The N-terminal methionine of MraZ, a transcriptional regulator from Eubacteriales, lay at one edge of a site that ran across glycines and acidic residues to a hydrophobic C-terminal stretch. A three-helix minibinder of 77 residues was edited against this surface. All structures and binding effects described here were inferred by computation, and none was measured.

Target sequence: MLGGEYRHTLDPKNRIFTPAKLRDELGSTFCVAKSLRDKCLKVFSLAGWEAYLAPLREQNRKLQDQVFRILNSTSAQVTPDAQGRILLTQELVDYAEIEKNAVVVGCGDYAEIWSEENYEKMKSETDMADILRQLEELGL

Starting binder: SENVSREDAFELGEEVARVIRRRLRTARGEEARRVRAYAAIAQLLMRLSHMAEAPSIKRRIHRVQLRLLRKLIEEAQ

Here is the predicted structure of the unmutated complex.
Amino acid sequence: MLGGEYRHTLDPKNRIFTPAKLRDELGSTFCVAKSLRDKCLKVFSLAGWEAYLAPLREQNRKLQDQVFRILNSTSAQVTPDAQGRILLTQELVDYAEIEKNAVVVGCGDYAEIWSEENYEKMKSETDMADILRQLEELGL
Amino acid sequence: SENVSREDAFELGEEVARVIRRRLRTARGEEARRVRAYAAIAQLLMRLSHMAEAPSIKRRIHRVQLRLLRKLIEEAQ
């Protein structure tokens, strides 16, 4: 299970350090993809990537082909170097709007890579008290 | 000073995830949909747990995690 929050920088060659605790769970080669909902990157183990795609396999064939083509064209397999850094394509870096400061955060089944600015904005816009109130109203 | 630590929250989140994985192996139809909704809530709670700084918010997150675990266990019986 992927957890923790780690602050790192993107170097001039678009490499970013991946924390050892996350690499232990992600494996020696793993997947980085654009988030469809947020301006961030999602990081999956190879098995996690297949699990992420599994609900799409339940859709009709035409939708599957279109969505898989898009998802595969916006993802990359990466292998950390000896220092634990992964190389991000410029397309991924531009999508996440990462200039230098980044946050790597574990989210259970996957991790995320954010620009520091976008991460702090997302946190400041999250009304945790309201979310918890809604969950409590559902009987939790 | 309160008794909810980061280690306690992580450990509870791990237990919830383990129970959810067990339930999904056999759940079908409406039960499977409900357990997947619980899984989404569990992931949201873990994310809030990492973000939260206020002790009162941390205590509420922990309490909701416990209630989710209780629901998962009781509904399996």

## Mutant 1: position 50

Serine in place of the binder's His50 greatly improved predicted binding over the starting design. On helix 2, histidine had rested against target Gly3, whereas serine met Gly4 and hydrogen-bonded to the backbones of Gly4 and Gly106. A small hydroxyl side chain probably suited the exposed main chain of these glycines. This mutant became the running best.

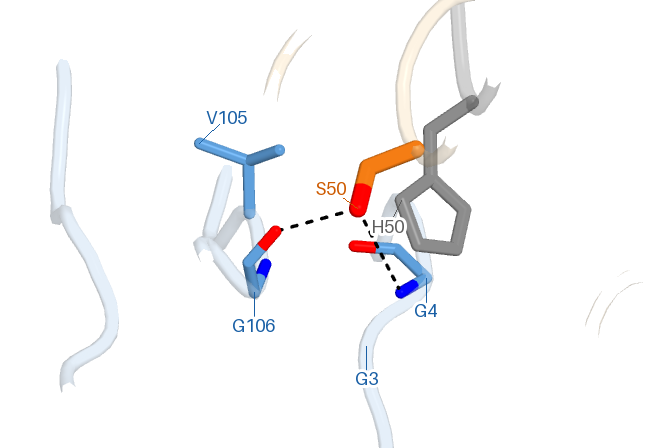
Serine (orange) in place of His50 (gray), with target Gly3, Gly4, Val105 and Gly106 in blue. Each close-up shows one of several predicted models, with close polar atoms joined by dashes; the text follows the consensus of the predictions, so the two can differ.

## Mutant 2: position 47

With lysine in place of Arg47, modelled binding was stronger than for the running best. Lysine gave up arginine's salt bridge to target Asp38, kept the bridge to Glu112 and the contact with Cys107, and added packing against Glu112 and Met122. Its slimmer tip may have fitted this partly nonpolar patch better. The edit was carried forward.

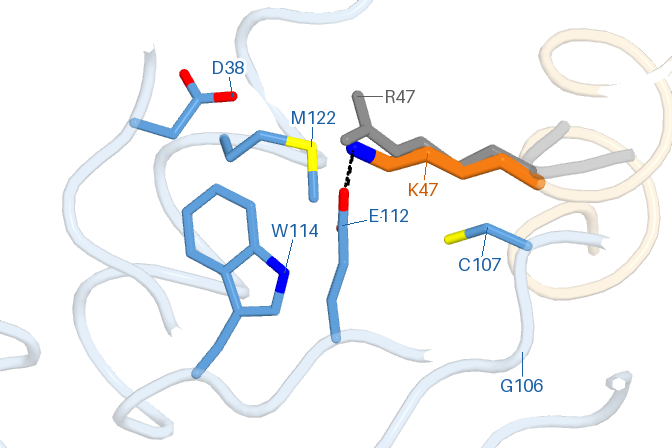
Lysine in place of Arg47, with target Asp38, Cys107, Glu112 and Met122.

## Mutant 3: positions 43, 46 and 50

With aspartate in place of Gln43, arginine in place of Met46 and phenylalanine in place of Ser50, predicted binding appeared greatly diminished. The original residues had engaged target Met1, Gly4 and the stretch from Gly106 to Asp109, but the mutant could not be placed reliably. Repulsion from Asp109 and crowding at the glycines were plausible but inseparable causes. The edits were discarded.

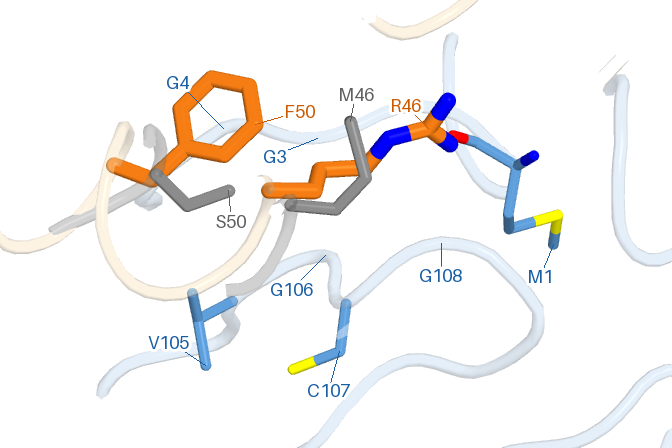
Phenylalanine in place of Ser50 and arginine in place of Met46, with target Met1, Gly4, Gly106 and Cys107.

## Mutant 4: position 66

Glutamine in place of Leu66 was predicted to be neutral for binding. Neither side chain at this helix 3 position touched the target consistently, and leucine was retained.

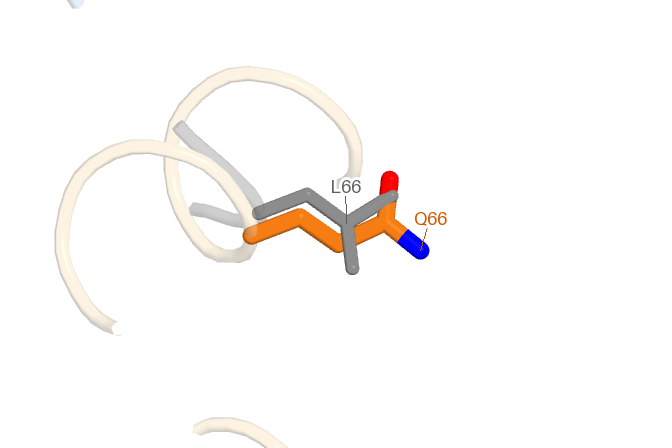
Glutamine in place of Leu66, with no target residue near enough to draw.

## Mutant 5: position 60

Where isoleucine stood in place of Arg60, computed affinity was preserved. Contact with target Leu132 survived, but the salt bridge to Glu136 and the hydrogen bond to the Ala129 backbone disappeared. New contacts elsewhere, including binder Leu48 against target Leu132, may have compensated. Arginine stayed.

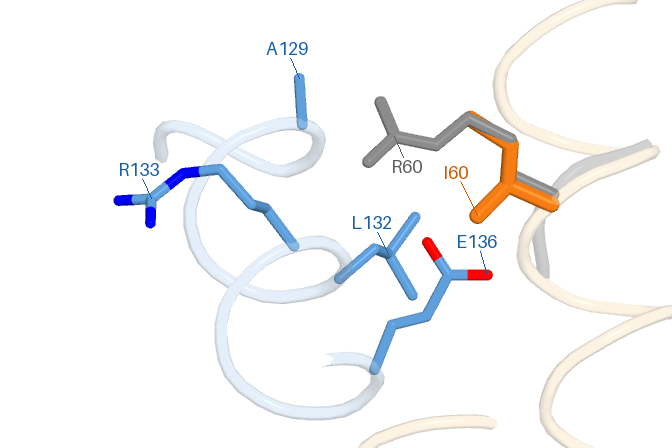
Isoleucine in place of Arg60, with target Ala129, Leu132 and Glu136.

## Mutant 6: position 45

Tyrosine in place of Leu45 was a large predicted regression from the running best. Leucine had only grazed target Leu132 and Leu135, yet tyrosine left no dependable model of the complex. The larger, more polar ring may have disturbed either the interface or the binder's own packing. It was not adopted.

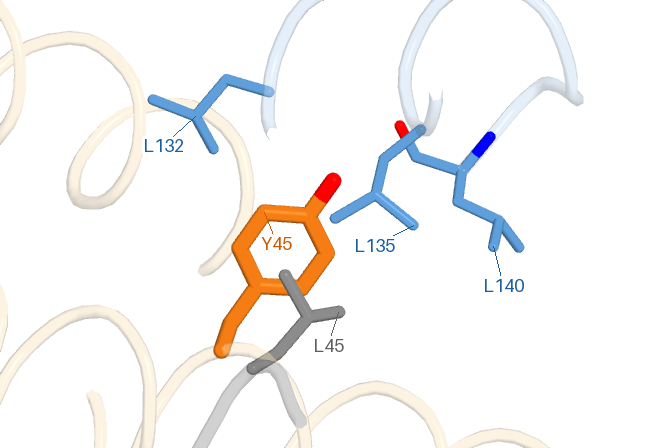
Tyrosine in place of Leu45, with target Leu132, Leu135 and Leu140.

## Mutant 7: position 61

Valine in place of Ile61 left predicted binding essentially unchanged. Both branched side chains reached target Leu132, suggesting that the extra carbon was dispensable. The running best kept isoleucine.

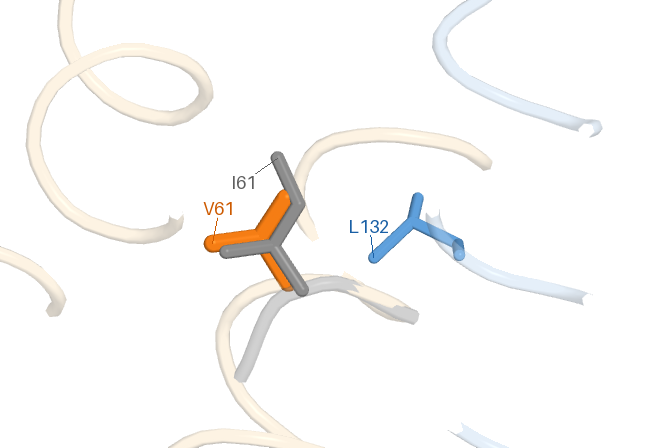
Valine in place of Ile61, with target Leu132.

## Mutant 8: position 41

With valine in place of Ile41, modelled binding was about the same as for the running best. The shorter residue held target Leu135 but lost Leu140, perhaps cheaply because binder helix 3 also covered that leucine. Isoleucine remained.

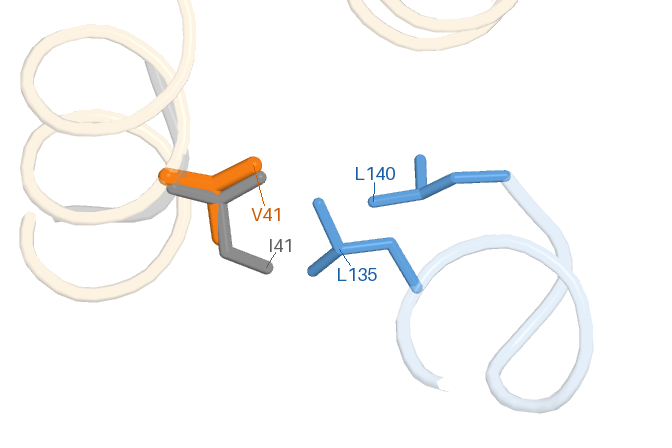
Valine in place of Ile41, with target Leu135 and Leu140.

## Mutant 9: position 43

With lysine in place of Gln43, computed binding appeared diminished. Lysine still lay against target Asp109 but lost glutamine's hydrogen bond to its backbone and formed no salt bridge. Hydrogen-bond geometry seemed to matter more here than opposite charge. The edit was dropped.

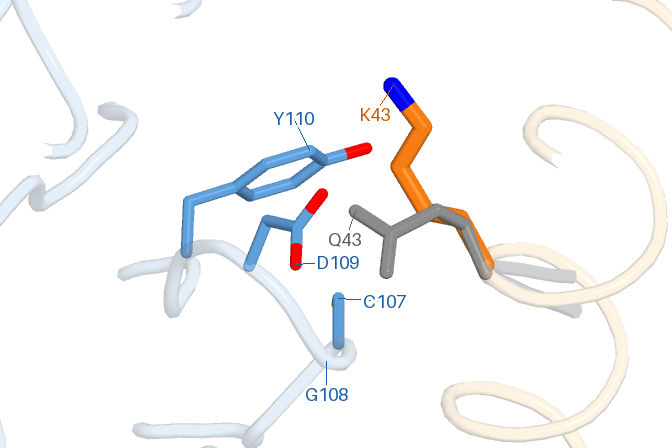
Lysine in place of Gln43, with target Gly108, Asp109 and Tyr110.

## Mutant 10: positions 41, 61 and 67

Tyrosine in place of Ile41, phenylalanine in place of Ile61 and isoleucine in place of Arg67 were together predicted to be highly detrimental. Position 41 lost target Leu135 and Leu140, while position 67 lost its hydrogen bond to Leu140 and scarcely reached that residue. Phenylalanine kept target Leu132 and added Met128. A loosened hold on the target's C terminus was a possible cause, although no single edit could be blamed. None was kept.

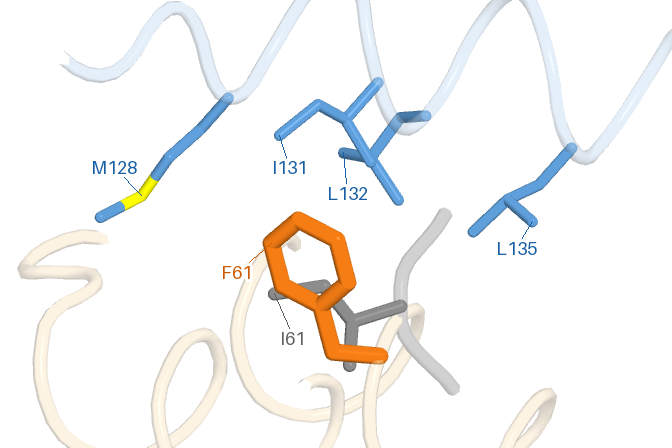
Phenylalanine in place of Ile61, with target Met128, Ile131, Leu132 and Leu135.

## Mutant 11: position 43

Where tyrosine stood in place of Gln43, predicted affinity fell sharply. Tyrosine touched and hydrogen-bonded to target Asp109, but glutamine's bond to the backbone was gone, as with lysine. The ring's bulk may have added to the cost. Glutamine was retained.

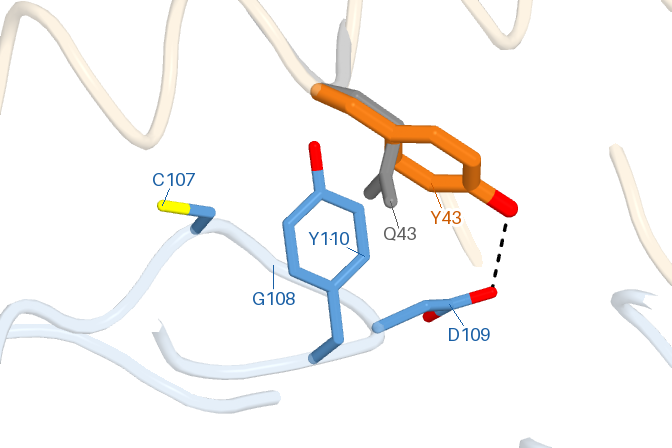
Tyrosine in place of Gln43, with target Gly108, Asp109 and Tyr110.

## Mutant 12: positions 14, 48 and 60

Valine in place of Glu14, tyrosine in place of Leu48 and valine in place of Arg60 gave a predicted regression from the running best. Position 14 still met target Met1, and tyrosine added target Thr126 and Leu132 to leucine's contacts with Met128 and Ile131. Position 60 kept Leu132 but lost its polar links to Ala129 and Glu136. That loss had been tolerated in mutant 5, so the contacts offered no clear explanation. The edits were set aside.

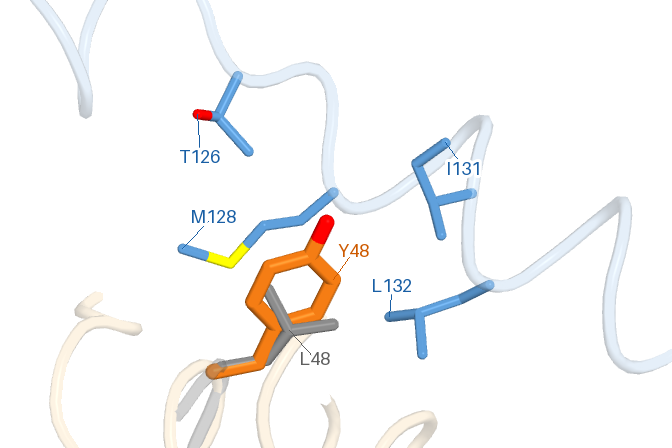
Tyrosine in place of Leu48, with target Thr126, Met128, Ile131 and Leu132.

## Mutant 13: position 67

Histidine in place of Arg67 left computed binding much as it was. Histidine stayed against target Leu140 without arginine's hydrogen bond to its backbone, implying that the bond contributed little. The edit was not carried forward.

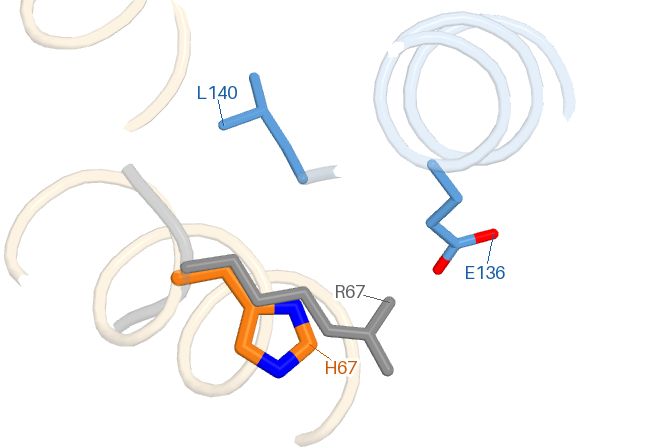
Histidine in place of Arg67, with target Glu136 and Leu140.

## Mutant 14: position 14

With aspartate in place of Glu14, expected binding was about level with the running best. The shorter acid on helix 1 kept the contact with target Met1 and added a hydrogen bond to its backbone, to no evident benefit. Glutamate stayed.

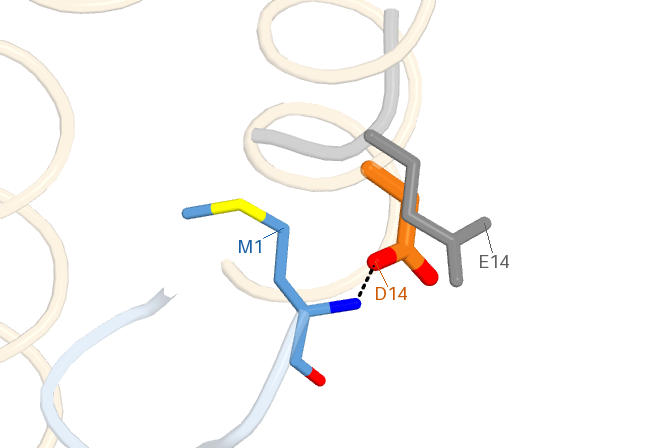
Aspartate in place of Glu14, with target Met1.

## Mutant 15: position 46

With phenylalanine in place of Met46, modelled binding appeared weakened. The ring retained target Met1, Cys107 and Gly108 and also reached Leu2 and Gly3, but binder Lys47 lost its packing against target Glu112 and Met122. A rigid ring may have displaced its neighbour where flexible methionine had not. The edit was rejected.

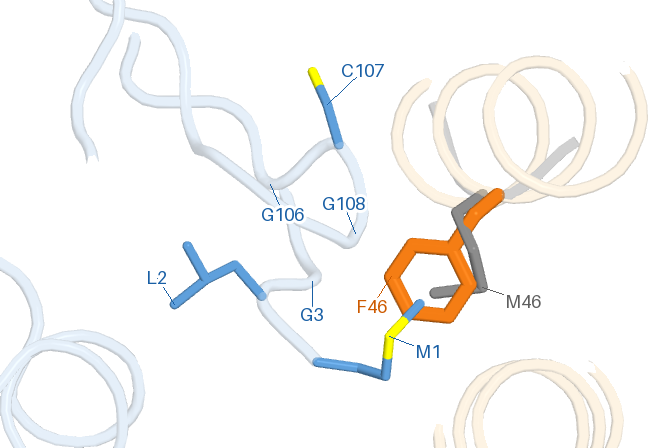
Phenylalanine in place of Met46, with target Met1, Leu2, Gly3, Cys107 and Gly108.

## Mutant 16: positions 17, 43 and 49

Leucine in place of Ala17, asparagine in place of Gln43 and alanine in place of Ser49 were together predicted to benefit binding. Where Ala17 had only brushed target Met1, leucine settled against Met1 and Gly108. Asparagine preserved glutamine's hydrogen bond to the target Asp109 backbone, bonded to its side chain too, and reached Tyr110. Position 49 made no lasting target contact in either form. Fuller nonpolar packing and a better-placed amide could both have helped, but no edit was tested alone. All three entered the running best.

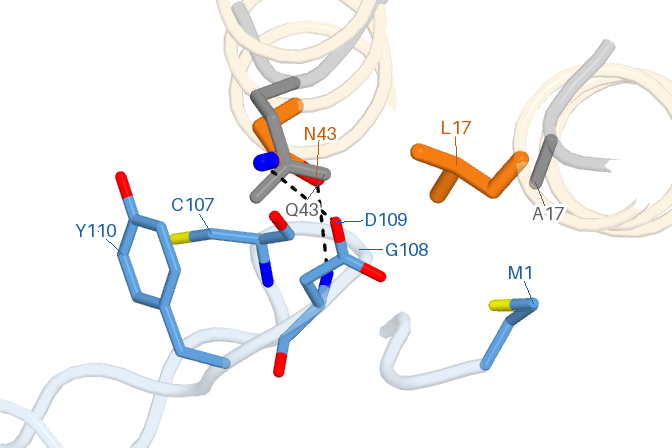
Asparagine in place of Gln43 and leucine in place of Ala17, with target Met1, Gly108, Asp109 and Tyr110.

## Mutant 17: position 40

Where arginine stood in place of Ala40, predicted affinity held steady. Neither residue engaged the target persistently, so the added charge apparently found no partner there. Alanine was kept.

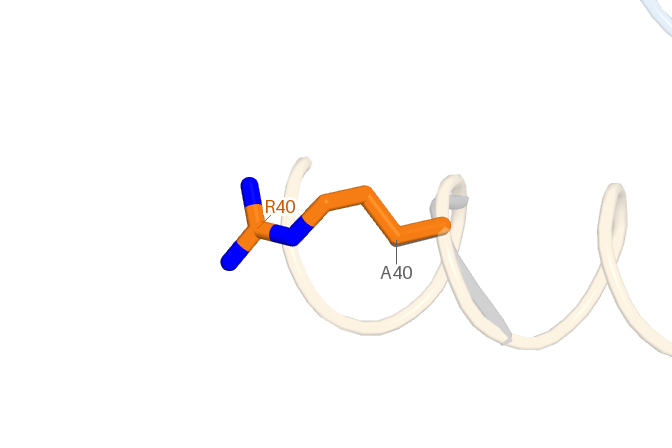
Arginine in place of Ala40, with no target residue near enough to draw.

## Mutant 18: position 67

Asparagine in place of Arg67 brought no appreciable predicted change from the running best. Like histidine, it maintained contact with target Leu140 while giving up the backbone hydrogen bond, which again seemed expendable. Arginine remained.

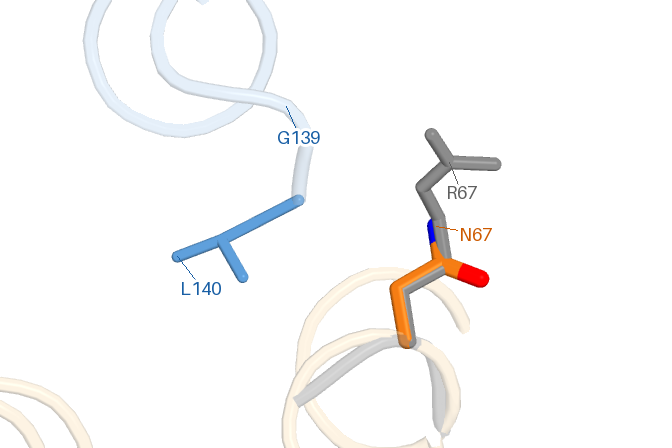
Asparagine in place of Arg67, with target Gly139 and Leu140.

## The resulting design

Mutant 16 was the best design overall, with predicted binding far better than at the start. It carried leucine in place of Ala17, asparagine in place of Gln43, lysine in place of Arg47, alanine in place of Ser49 and serine in place of His50.

Final binder: SENVSREDAFELGEEVLRVIRRRLRTARGEEARRVRAYAAIANLLMKLASMAEAPSIKRRIHRVQLRLLRKLIEEAQ

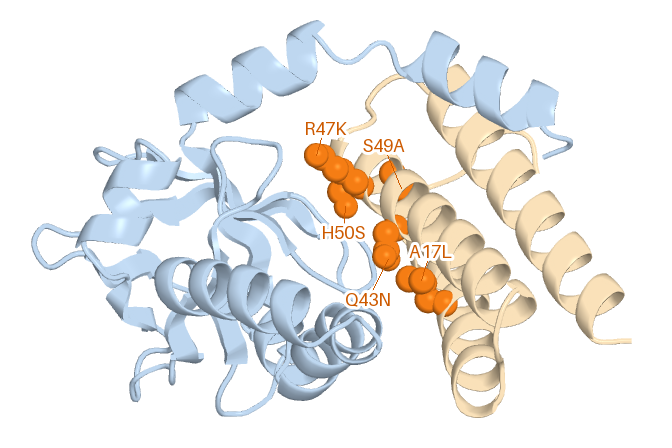
The whole final complex, with the target pale blue, the binder pale orange and side chains that differ from the start as orange spheres.

The predictions favored a binder whose second helix matched the target's exposed backbone. This meant a small hydrogen-bonding residue at position 50 for target Gly4 and Gly106, an amide at 43 for the Asp109 backbone, flexible methionine at 46 beside Cys107 and Gly108, and lysine at 47 against Glu112 and Met122. Leucine at 17, covering target Met1, was favored as part of a combination.

Nonpolar side chains at binder positions 41, 45, 48, 51, 57, 61, 64 and 68 carried the other side of the interface, over target Met128, Leu132, Leu135 and Leu140. Valine was tolerated at 41 or 61, as was losing the polar bonds of either Arg60 or Arg67. The predictions disfavored lysine or tyrosine at 43, tyrosine at 45 and phenylalanine at 46, along with combinations that put aromatic rings at 41, 48, 50 or 61. On the whole, they favored compact or flexible side chains and well-placed backbone hydrogen bonds over aromatic bulk.